Target, a DUF1844 domain-containing protein from a Planctomycetota bacterium (possibly one domain of it): MSDEQQIPEASFLTVVYTLATQAMIALGEIPNPMTGKTAMDPRQARWHIDSLLIIRDKTRGNLTEEEEQGLANALSQVQLTYVEKTRNTATPVPDAETTPDDDGSEEANE
Starting binder, a nanobody (VHH): QVQLVESGGGSVQAGGSLRLSCAASGRTSSTYYMAWFRQAPGKERENVAVINLILGSTYYAESVKGRFTISRDNAKNTVYLQMNSLKPEDTAVYYCAAQGIIYDGGRVGLSPWYWGQGTQVTVSS

Structure prediction before any mutation:
Amino acid sequence: MSDEQQIPEASFLTVVYTLATQAMIALGEIPNPMTGKTAMDPRQARWHIDSLLIIRDKTRGNLTEEEEQGLANALSQVQLTYVEKTRNTATPVPDAETTPDDDGSEEANE
Amino acid sequence: QVQLVESGGGSVQAGGSLRLSCAASGRTSSTYYMAWFRQAPGKERENVAVINLILGSTYYAESVKGRFTISRDNAKNTVYLQMNSLKPEDTAVYYCAAQGIIYDGGRVGLSPWYWGQGTQVTVSS
Repeated sequence: MSDEQQIPEASFLTVVYTLATQAMIALGEIPNPMTGKTAMDPRQARWHIDSLLIIRDKTRGNLTEEEEQGLANALSQVQLTYVEKTRNTATPVPDAETTPDDDGSEEANE
Repeated sequence: QVQLVESGGGSVQAGGSLRLSCAASGRTSSTYYMAWFRQAPGKERENVAVINLILGSTYYAESVKGRFTISRDNAKNTVYLQMNSLKPEDTAVYYCAAQGIIYDGGRVGLSPWYWGQGTQVTVSS
């Protein structure tokens, strides 16, 4: 058996898990197997997430229950991770719509 | 689980060539990446070359680029490392390694690297 299956057997879920894993690598959650290091590349992560979303839309109504569940779970994982990783890198800014420059002009009142 | 057996190591003069082979057997159906690592005495194990078994794309450490080539035999669960223009600093134990994609409890991830036992390469000046 091992000599006739040198690579993973192709299936819908194999494609899904490969794209999701690539997204997780691009989010720095999984070390890149090619370099052994973690690195954050949100643009690449978005590309893989968008690819999964396209696949979901194009296969609607044409998946087994197992395939639907696997896709939904993989999407939930990568989308939640994307939000966490991109929000955690953002510097908090005042929410105020017209907040003036806090370090100078408005601070002149105080 | 996957079993990895390296062969093709040996001694060679600087400037020479060697070809390492890694035969994979057992459970290979979940293996997505195969790689060669090396470890010189007193040094940490380092990545030398990686191949993505699905896409065929490859990666090389900067120290071996242009001299080493990783490839696979589609008909035999075997990955190769062709090593040309060898230098004394290439002296090390070379390990074949495999890694797969796992899905567990609704989460995707990568397995740890699974290692072969290694084969010695010695390059004399």

All structures and outcomes here are computed, not measured: plausible, but untested. Binder numbering runs straight along the chain, not by an antibody scheme.

The modelled site on the target is a mostly nonpolar patch on two helices, including Y17, T18, T21, M24, A74 and Q77, flanked by a loop around Q5–E9 and another around E29–M34. In the starting pose, the binder's CDR3 lies over the helices: I101 on T18 and T21, V108 on Y17, A20 and T21, L110 on T21, I30 and P33. CDR1 and CDR2 reach the loops, with Y33 bonding to the target's Q22 and V50 resting on its M34. Each round below is compared with the reference, the best design so far.

The first round pairs V50A in CDR2 with I101P in CDR3. V50 packs against the target's M34, and I101 against T18 and T21. The modelled interface deteriorates, so the reference stays. A50 still touches M34, and P101 even adds Y17, but the pose shifts and T28 and I54 lose their contacts with Q5 and P8. Alanine's smaller side chain may fill the space over M34 less well.

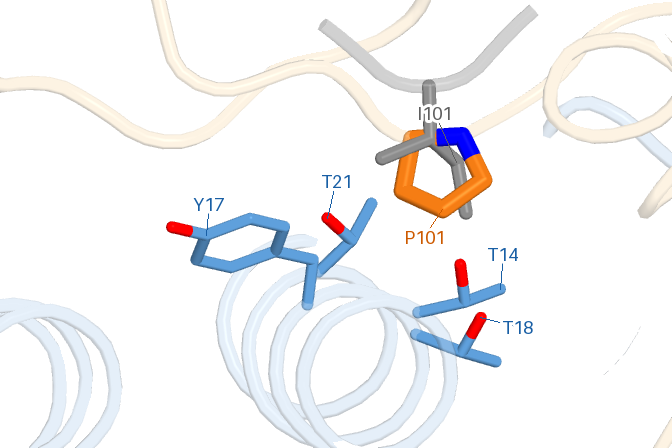
Close-up of I101P near the target's T14, Y17, T18 and T21, with the old side chain gray, the new one orange and the target blue. Here and below, any dashes link polar atoms that lie close in one sampled model; the text counts only contacts that most of the models share.

Next come G26R in CDR1 and I101F in CDR3. G26 sits near the target's S2 without real contact; I101 packs on T18 and T21. This pair comes out behind in the prediction, and the reference is unchanged. F101 keeps both threonines and R26 merely hovers near Q6. The one listed loss is T28's bond to the backbone of Q5, so the contacts explain little.

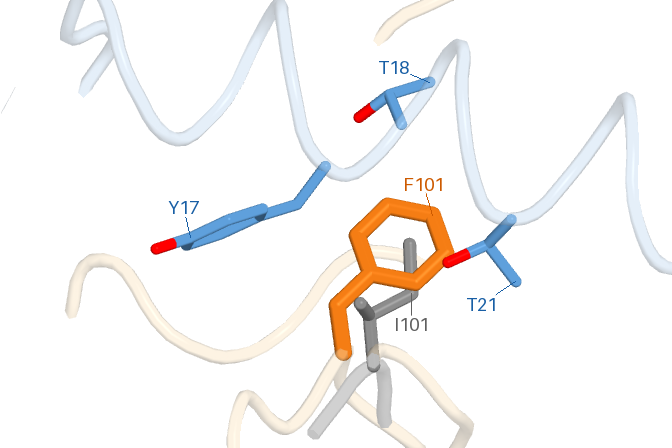
Close-up of I101F with the target's Y17, T18 and T21.

The following round swaps S29R in CDR1 and V108P in CDR3. S29 lies close to the target's Q5, P8 and E9 but does little there, while V108 packs on Y17, A20 and T21 and bonds to Q77 through its backbone. Predicted affinity increases by a large margin, and both swaps enter the reference. R29 now packs on E9 and pairs with it backbone to backbone; P108 covers Y17, A20, M24, A74 and Q77, and G105 gains backbone bonds to Y17 and N73. Proline cannot donate the old backbone bond, but its rigid ring may hold the loop in a better shape. The round doesn't separate the two swaps.

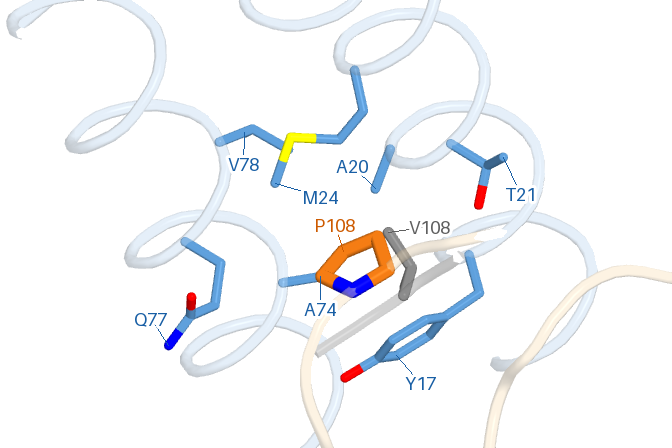
Close-up of V108P with the target's Y17, A20, T21, M24, A74, Q77 and V78.

T31I in CDR1 now joins P108I. T31 is only near the target's Q6 and P8; P108 has the broad helix contact just described. The modelled interface deteriorates sharply, and the reference holds. I108 regains a backbone bond to Q77 and touches T21, but loses Y17 and M24; the pose shifts, and R29 drops its backbone pairing with E9. Isoleucine is greasy enough, so the missing ring constraint may matter more.

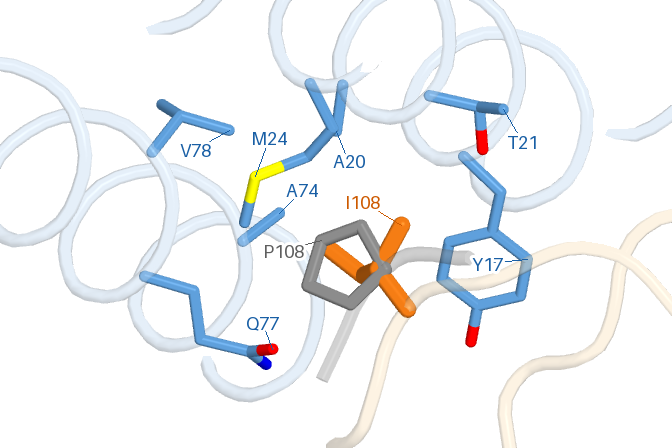
Close-up of P108I with the target's Y17, A20, T21, M24, A74, Q77 and V78.

Two conservative CDR3 swaps follow, I102V and L110I. I102 sits near the target's Y17 without packing; L110 packs on T21, I30 and P33. Despite their modesty, they come out far behind in the prediction, and the reference stays. I110 lets go of T21, and R29 and N77 lose contacts at the Q5–E9 loop. Moving the branch point of the side chain may spoil its fit, though I102V could contribute.

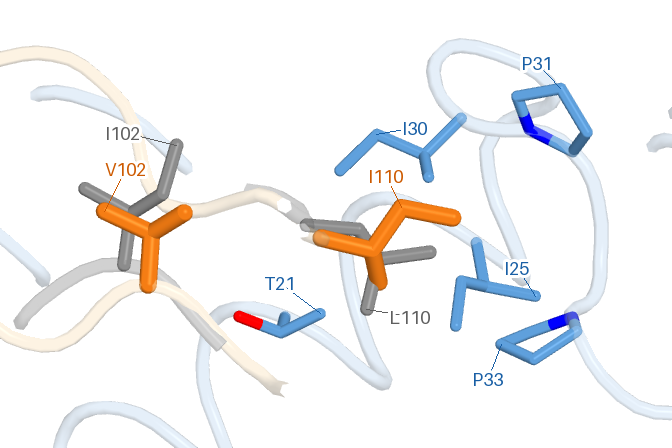
Close-up of L110I and I102V with the target's T21, I25, I30, P31 and P33.

Here L53F in CDR2 is combined with P108A. L53 is close to the target's Q6 and I7 but not packed, and P108 spans both helices. Predicted affinity decreases strongly; neither swap is kept. A108 holds only Y17 plus a backbone bond to Q77, while F53 makes no firm contact and R29 leaves E9. Alanine is probably too small to cover the patch.

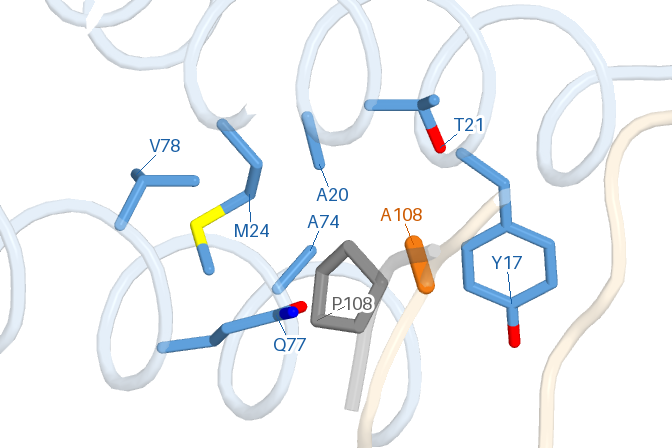
Close-up of P108A with the target's Y17, A20, T21, M24, A74, Q77 and V78.

T28V in CDR1 and I101T in CDR3 are tried together. T28 is merely near the target's Q6, and I101 packs on Y17 and T18. The modelled interface is much poorer, so the reference remains. T101 keeps Y17 but not T18, V28 has no steady contact, and R29's backbone pairing goes. Threonine is smaller and more polar than isoleucine, a likely handicap here.

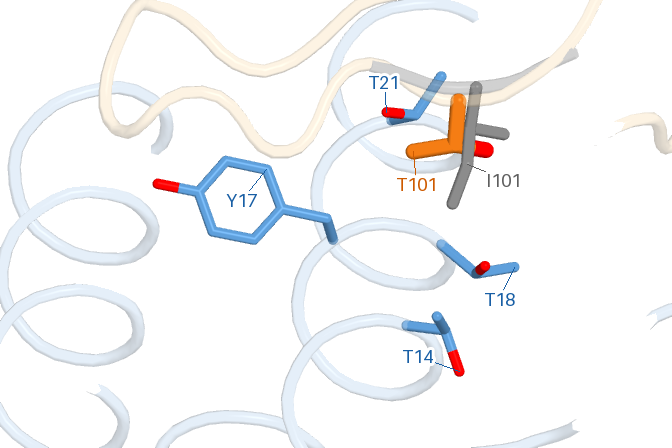
Close-up of I101T with the target's T14, Y17, T18 and T21.

R29S then comes with G109S. R29 packs on and pairs with the target's E9; G109 in CDR3 makes a backbone bond to T21. The prediction puts the result far behind, leaving the reference as it was. The pose shifts, S29 finds no steady contact, and S109 loses the T21 bond. Adding a side chain where glycine had none may disturb the tight loop, but the swaps are not separated.

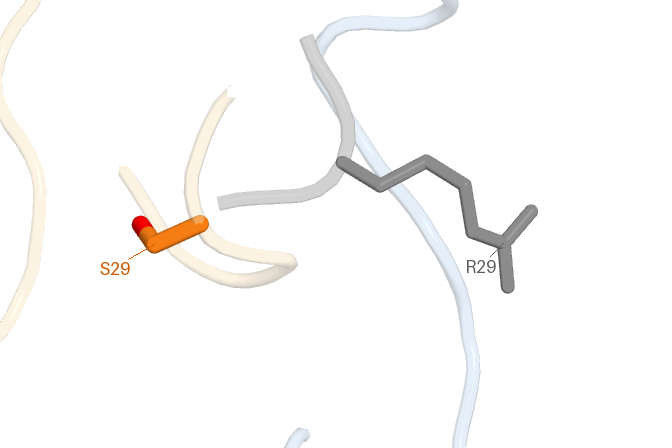
Close-up of R29S, with the old binder laid onto the new pose and no target residue close enough to be drawn.

R29S returns, this time with Y32F, also in CDR1. Y32 packs on the target's P8 and T18 and bonds to T18. Predicted affinity decreases, and the reference stands. F32 still packs on T18 but not P8, S29 is only near the loop, and N77 loses Q5 and Q6. Phenylalanine lacks the hydroxyl needed for the T18 bond, one possible cost among several.

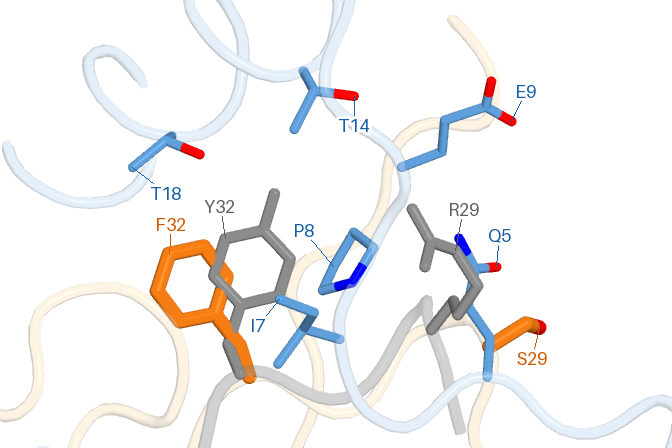
Close-up of R29S and Y32F with the target's Q5, I7, P8, E9, T14 and T18.

Y32H is next, alongside Y33A. Y32 has the contacts just named, and its neighbor Y33 bonds to the target's Q22 and packs on P33 and M34. The modelled interface collapses, and the reference is retained. The model settles on no trustworthy pose, so there are no new contacts to read. Losing two large aromatic side chains at once is the likely problem.

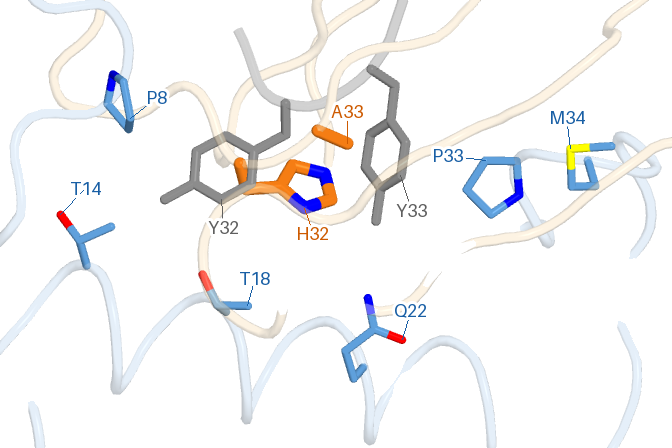
Close-up of Y32H and Y33A with the target's P8, T14, T18, Q22, P33 and M34.

V50W in CDR2 is paired with R107K in CDR3. V50 packs on the target's M34; R107 forms a salt bridge with E29, bonds to Q77 and T81, and packs on M24. Predicted affinity falls steeply, and the reference is kept. Again no reliable pose emerges. Tryptophan may be too bulky for the spot, while lysine keeps the charge but has fewer hydrogen-bonding groups; either could be at fault.

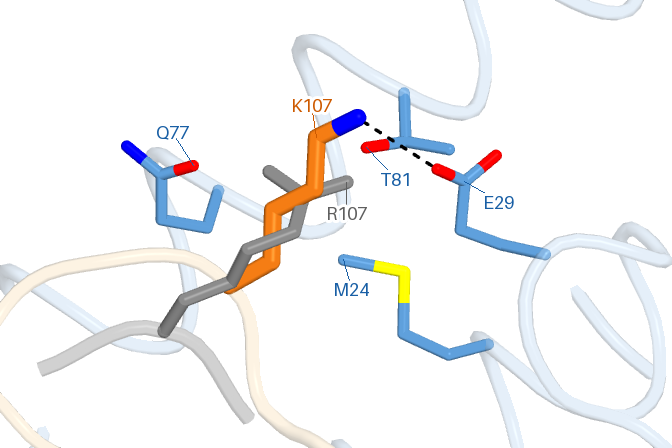
Close-up of R107K with the target's M24, E29, Q77 and T81.

In this round R29S accompanies N52Q in CDR2. R29 holds the target's E9, and N52 packs on M34. The prediction comes out about level, so the reference is not replaced. Q52 keeps M34. Y32 loses P8 and its T18 bond, but T28 bonds to the backbone of Q5, I54 reaches I7 and I101 reaches T21. These gains may offset the losses, suggesting that R29 is not indispensable.

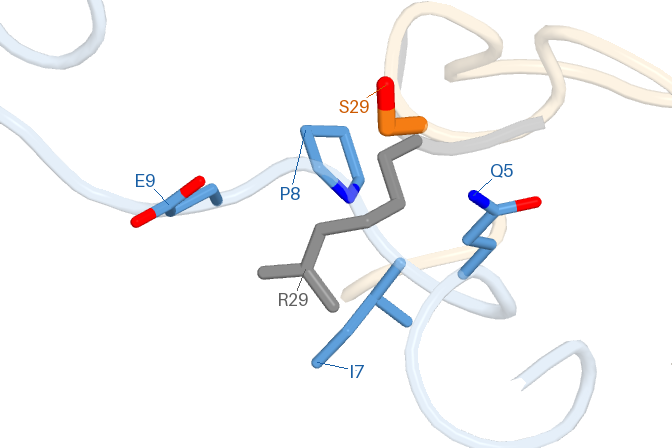
Close-up of R29S with the target's Q5, I7, P8 and E9.

T28I and L53F are swapped in together. Both old residues lie near the target's Q6, L53 also near I7, without firm contact. The pair comes out far behind in the prediction, and the reference persists. Neither new side chain finds a steady partner, while R29 loses E9 and Y32 loses P8. The larger greasy groups may push the CDRs off this loop.

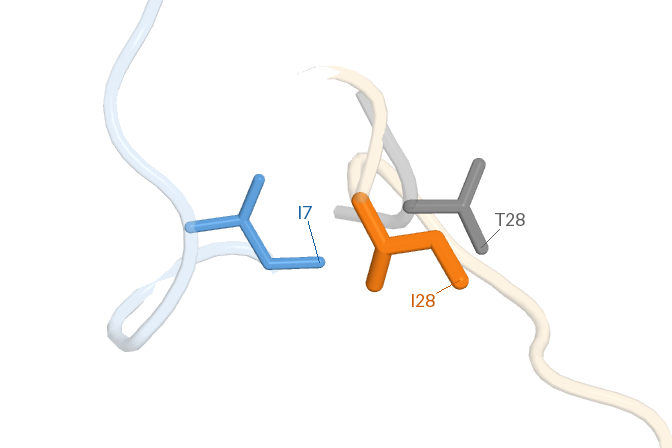
Close-up of T28I with the target's I7, the old binder laid onto the new pose.

R29S appears again, now with P108T. R29 contacts the target's E9, and P108 covers Y17, A20, M24, A74 and Q77. The modelled interface deteriorates badly, and the reference survives. T108 bonds to T21 and the backbone of Y17, and its own backbone bonds to Q77, yet M24 and A74 are uncovered and G105 loses its backbone bonds. Extra polar bonds seem not to replace proline's nonpolar, rigid ring.

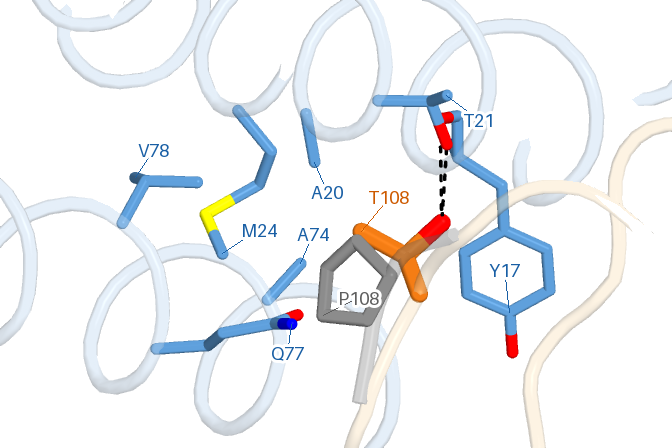
Close-up of P108T with the target's Y17, A20, T21, M24, A74, Q77 and V78.

Y32F is now joined by P108V, which restores the starting residue. Y32 packs on the target's P8 and T18 and bonds to T18; P108 is as before. Predicted affinity decreases greatly, and P108 stays in the reference. V108 recovers T21 and the backbone bond to Q77 but loses M24 and A74, while F32 keeps only P8. Valine's lack of proline's rigidity is a plausible reason, with Y32F as a possible contributor.

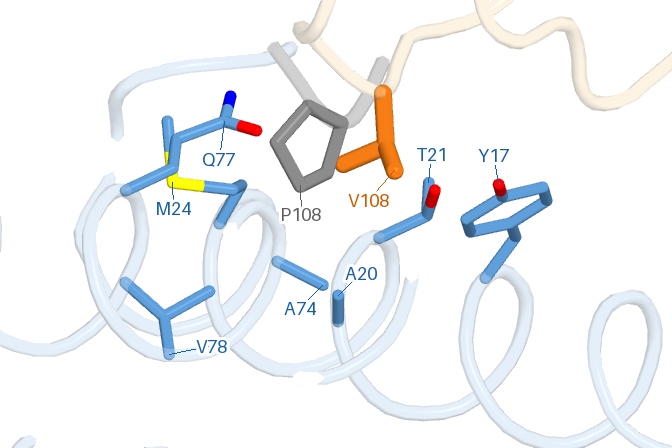
Close-up of P108V with the target's Y17, A20, T21, M24, A74, Q77 and V78.

Two CDR3 swaps come next, I101V and R107Y. I101 packs on the target's Y17 and T18; R107 bridges to E29 and bonds to Q77 and T81. The result is much worse in the prediction, and the reference is untouched. V101 loses T18. Y107 packs on M24 and Q77 and bonds to E29, but tyrosine has no positive charge to answer that acid, which probably costs something.

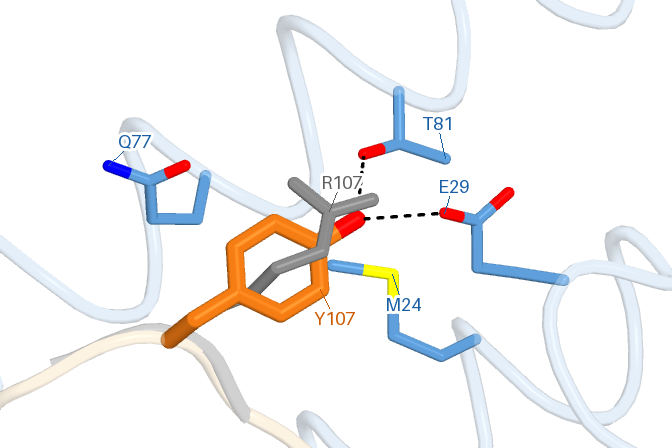
Close-up of R107Y with the target's M24, E29, Q77 and T81.

R29M is combined with Y103A in CDR3. R29 sits on the target's E9, and Y103 packs on T14 and Y17. The modelled interface weakens severely, so the reference carries on. M29 has no steady contact, A103 retains only Y17, and Y32 loses its T18 bond. Alanine's loss of the aromatic ring likely leaves the helix less covered.

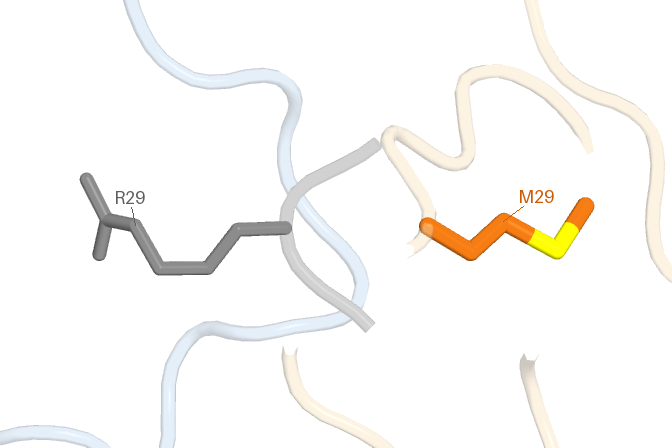
Close-up of R29M, with the old binder laid onto the new pose and no target residue close enough to be drawn.

Y32M and S57R, in CDR1 and CDR2, are tested next. Y32 packs on the target's P8 and T18 and bonds to T18; S57 is only near M34. They come out behind in the prediction, and the reference stays put. M32 approaches T18 and T21 without packing, R57 merely nears Q22, and N52 loses M34. Methionine lacks tyrosine's aromatic ring, which may be what this spot misses.

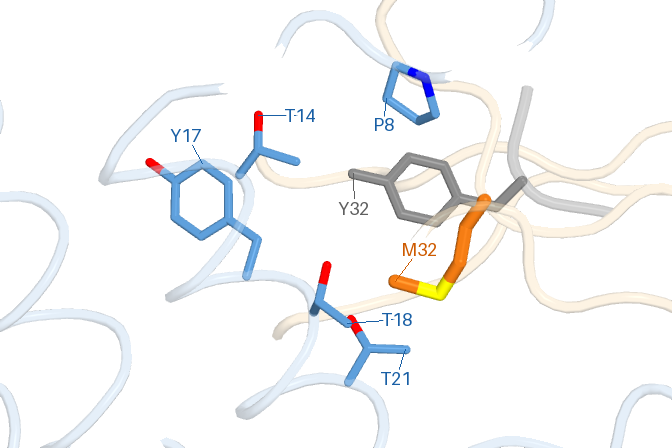
Close-up of Y32M with the target's P8, T14, Y17, T18 and T21.

Finally, V50M and I54V change CDR2. V50 packs on the target's M34, and I54 on P8. The modelled interface improves, and both swaps join the reference. M50 covers P33 as well as M34, V54 moves to I7, and N47 bonds to the backbone of P33. This comes despite R29 losing its backbone pairing and Y32 its P8 and T18 contacts. Methionine's longer, flexible nonpolar side chain probably suits the patch, though I54V may share the credit.

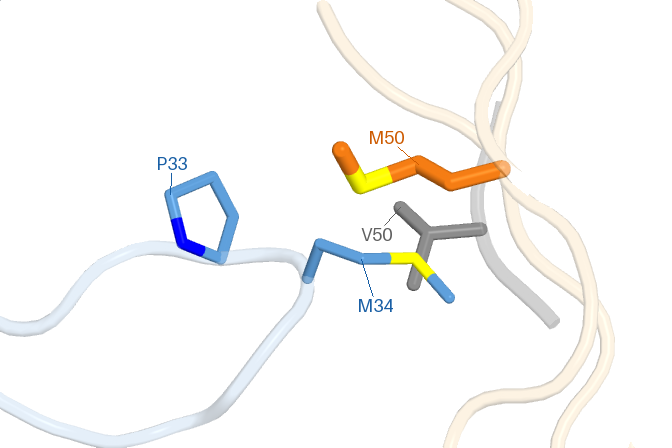
Close-up of V50M with the target's P33 and M34.

The last reference is the best design overall, with S29R, V50M, I54V and V108P, and is predicted to be far better than the start: QVQLVESGGGSVQAGGSLRLSCAASGRTRSTYYMAWFRQAPGKERENVAMINLVLGSTYYAESVKGRFTISRDNAKNTVYLQMNSLKPEDTAVYYCAAQGIIYDGGRPGLSPWYWGQGTQVTVSS

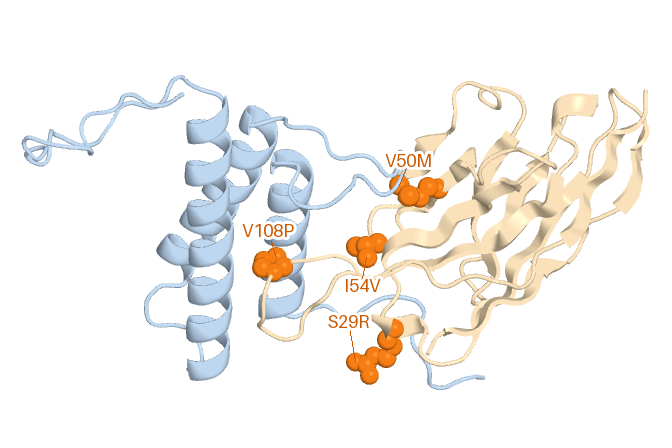
The whole final complex, target pale blue and binder pale orange, with the side chains that differ from the start as orange spheres.

What the predictions favor is a nonpolar CDR3 surface over the target's helices, anchored by a few polar contacts. Position 108 gives the steadiest lesson: proline is favored over valine, isoleucine, alanine and threonine, although each comparison includes another swap. Position 101 favors isoleucine over proline, phenylalanine, threonine and valine, with the same caveat. L110 and the glycine at 109 are best left alone.

Position 107 favors arginine, which meets the target's E29 and Q77; lysine and tyrosine both fare poorly in mixed rounds. Aromatic side chains look useful at 33 and 103, and tyrosine at 32, though its bond to T18 is dispensable. At 50, a medium-length, flexible nonpolar side chain suits P33 and M34, where alanine seems too small and tryptophan too large.

R29 can form a salt bridge with the target's E9 in the final model, but its value is less certain, since R29S with N52Q comes out level. Avoid greasy replacements at T28, whose side chain bonds to the backbone of Q5 in the final model, and phenylalanine at 53; both fail only in combined rounds, so that advice remains tentative.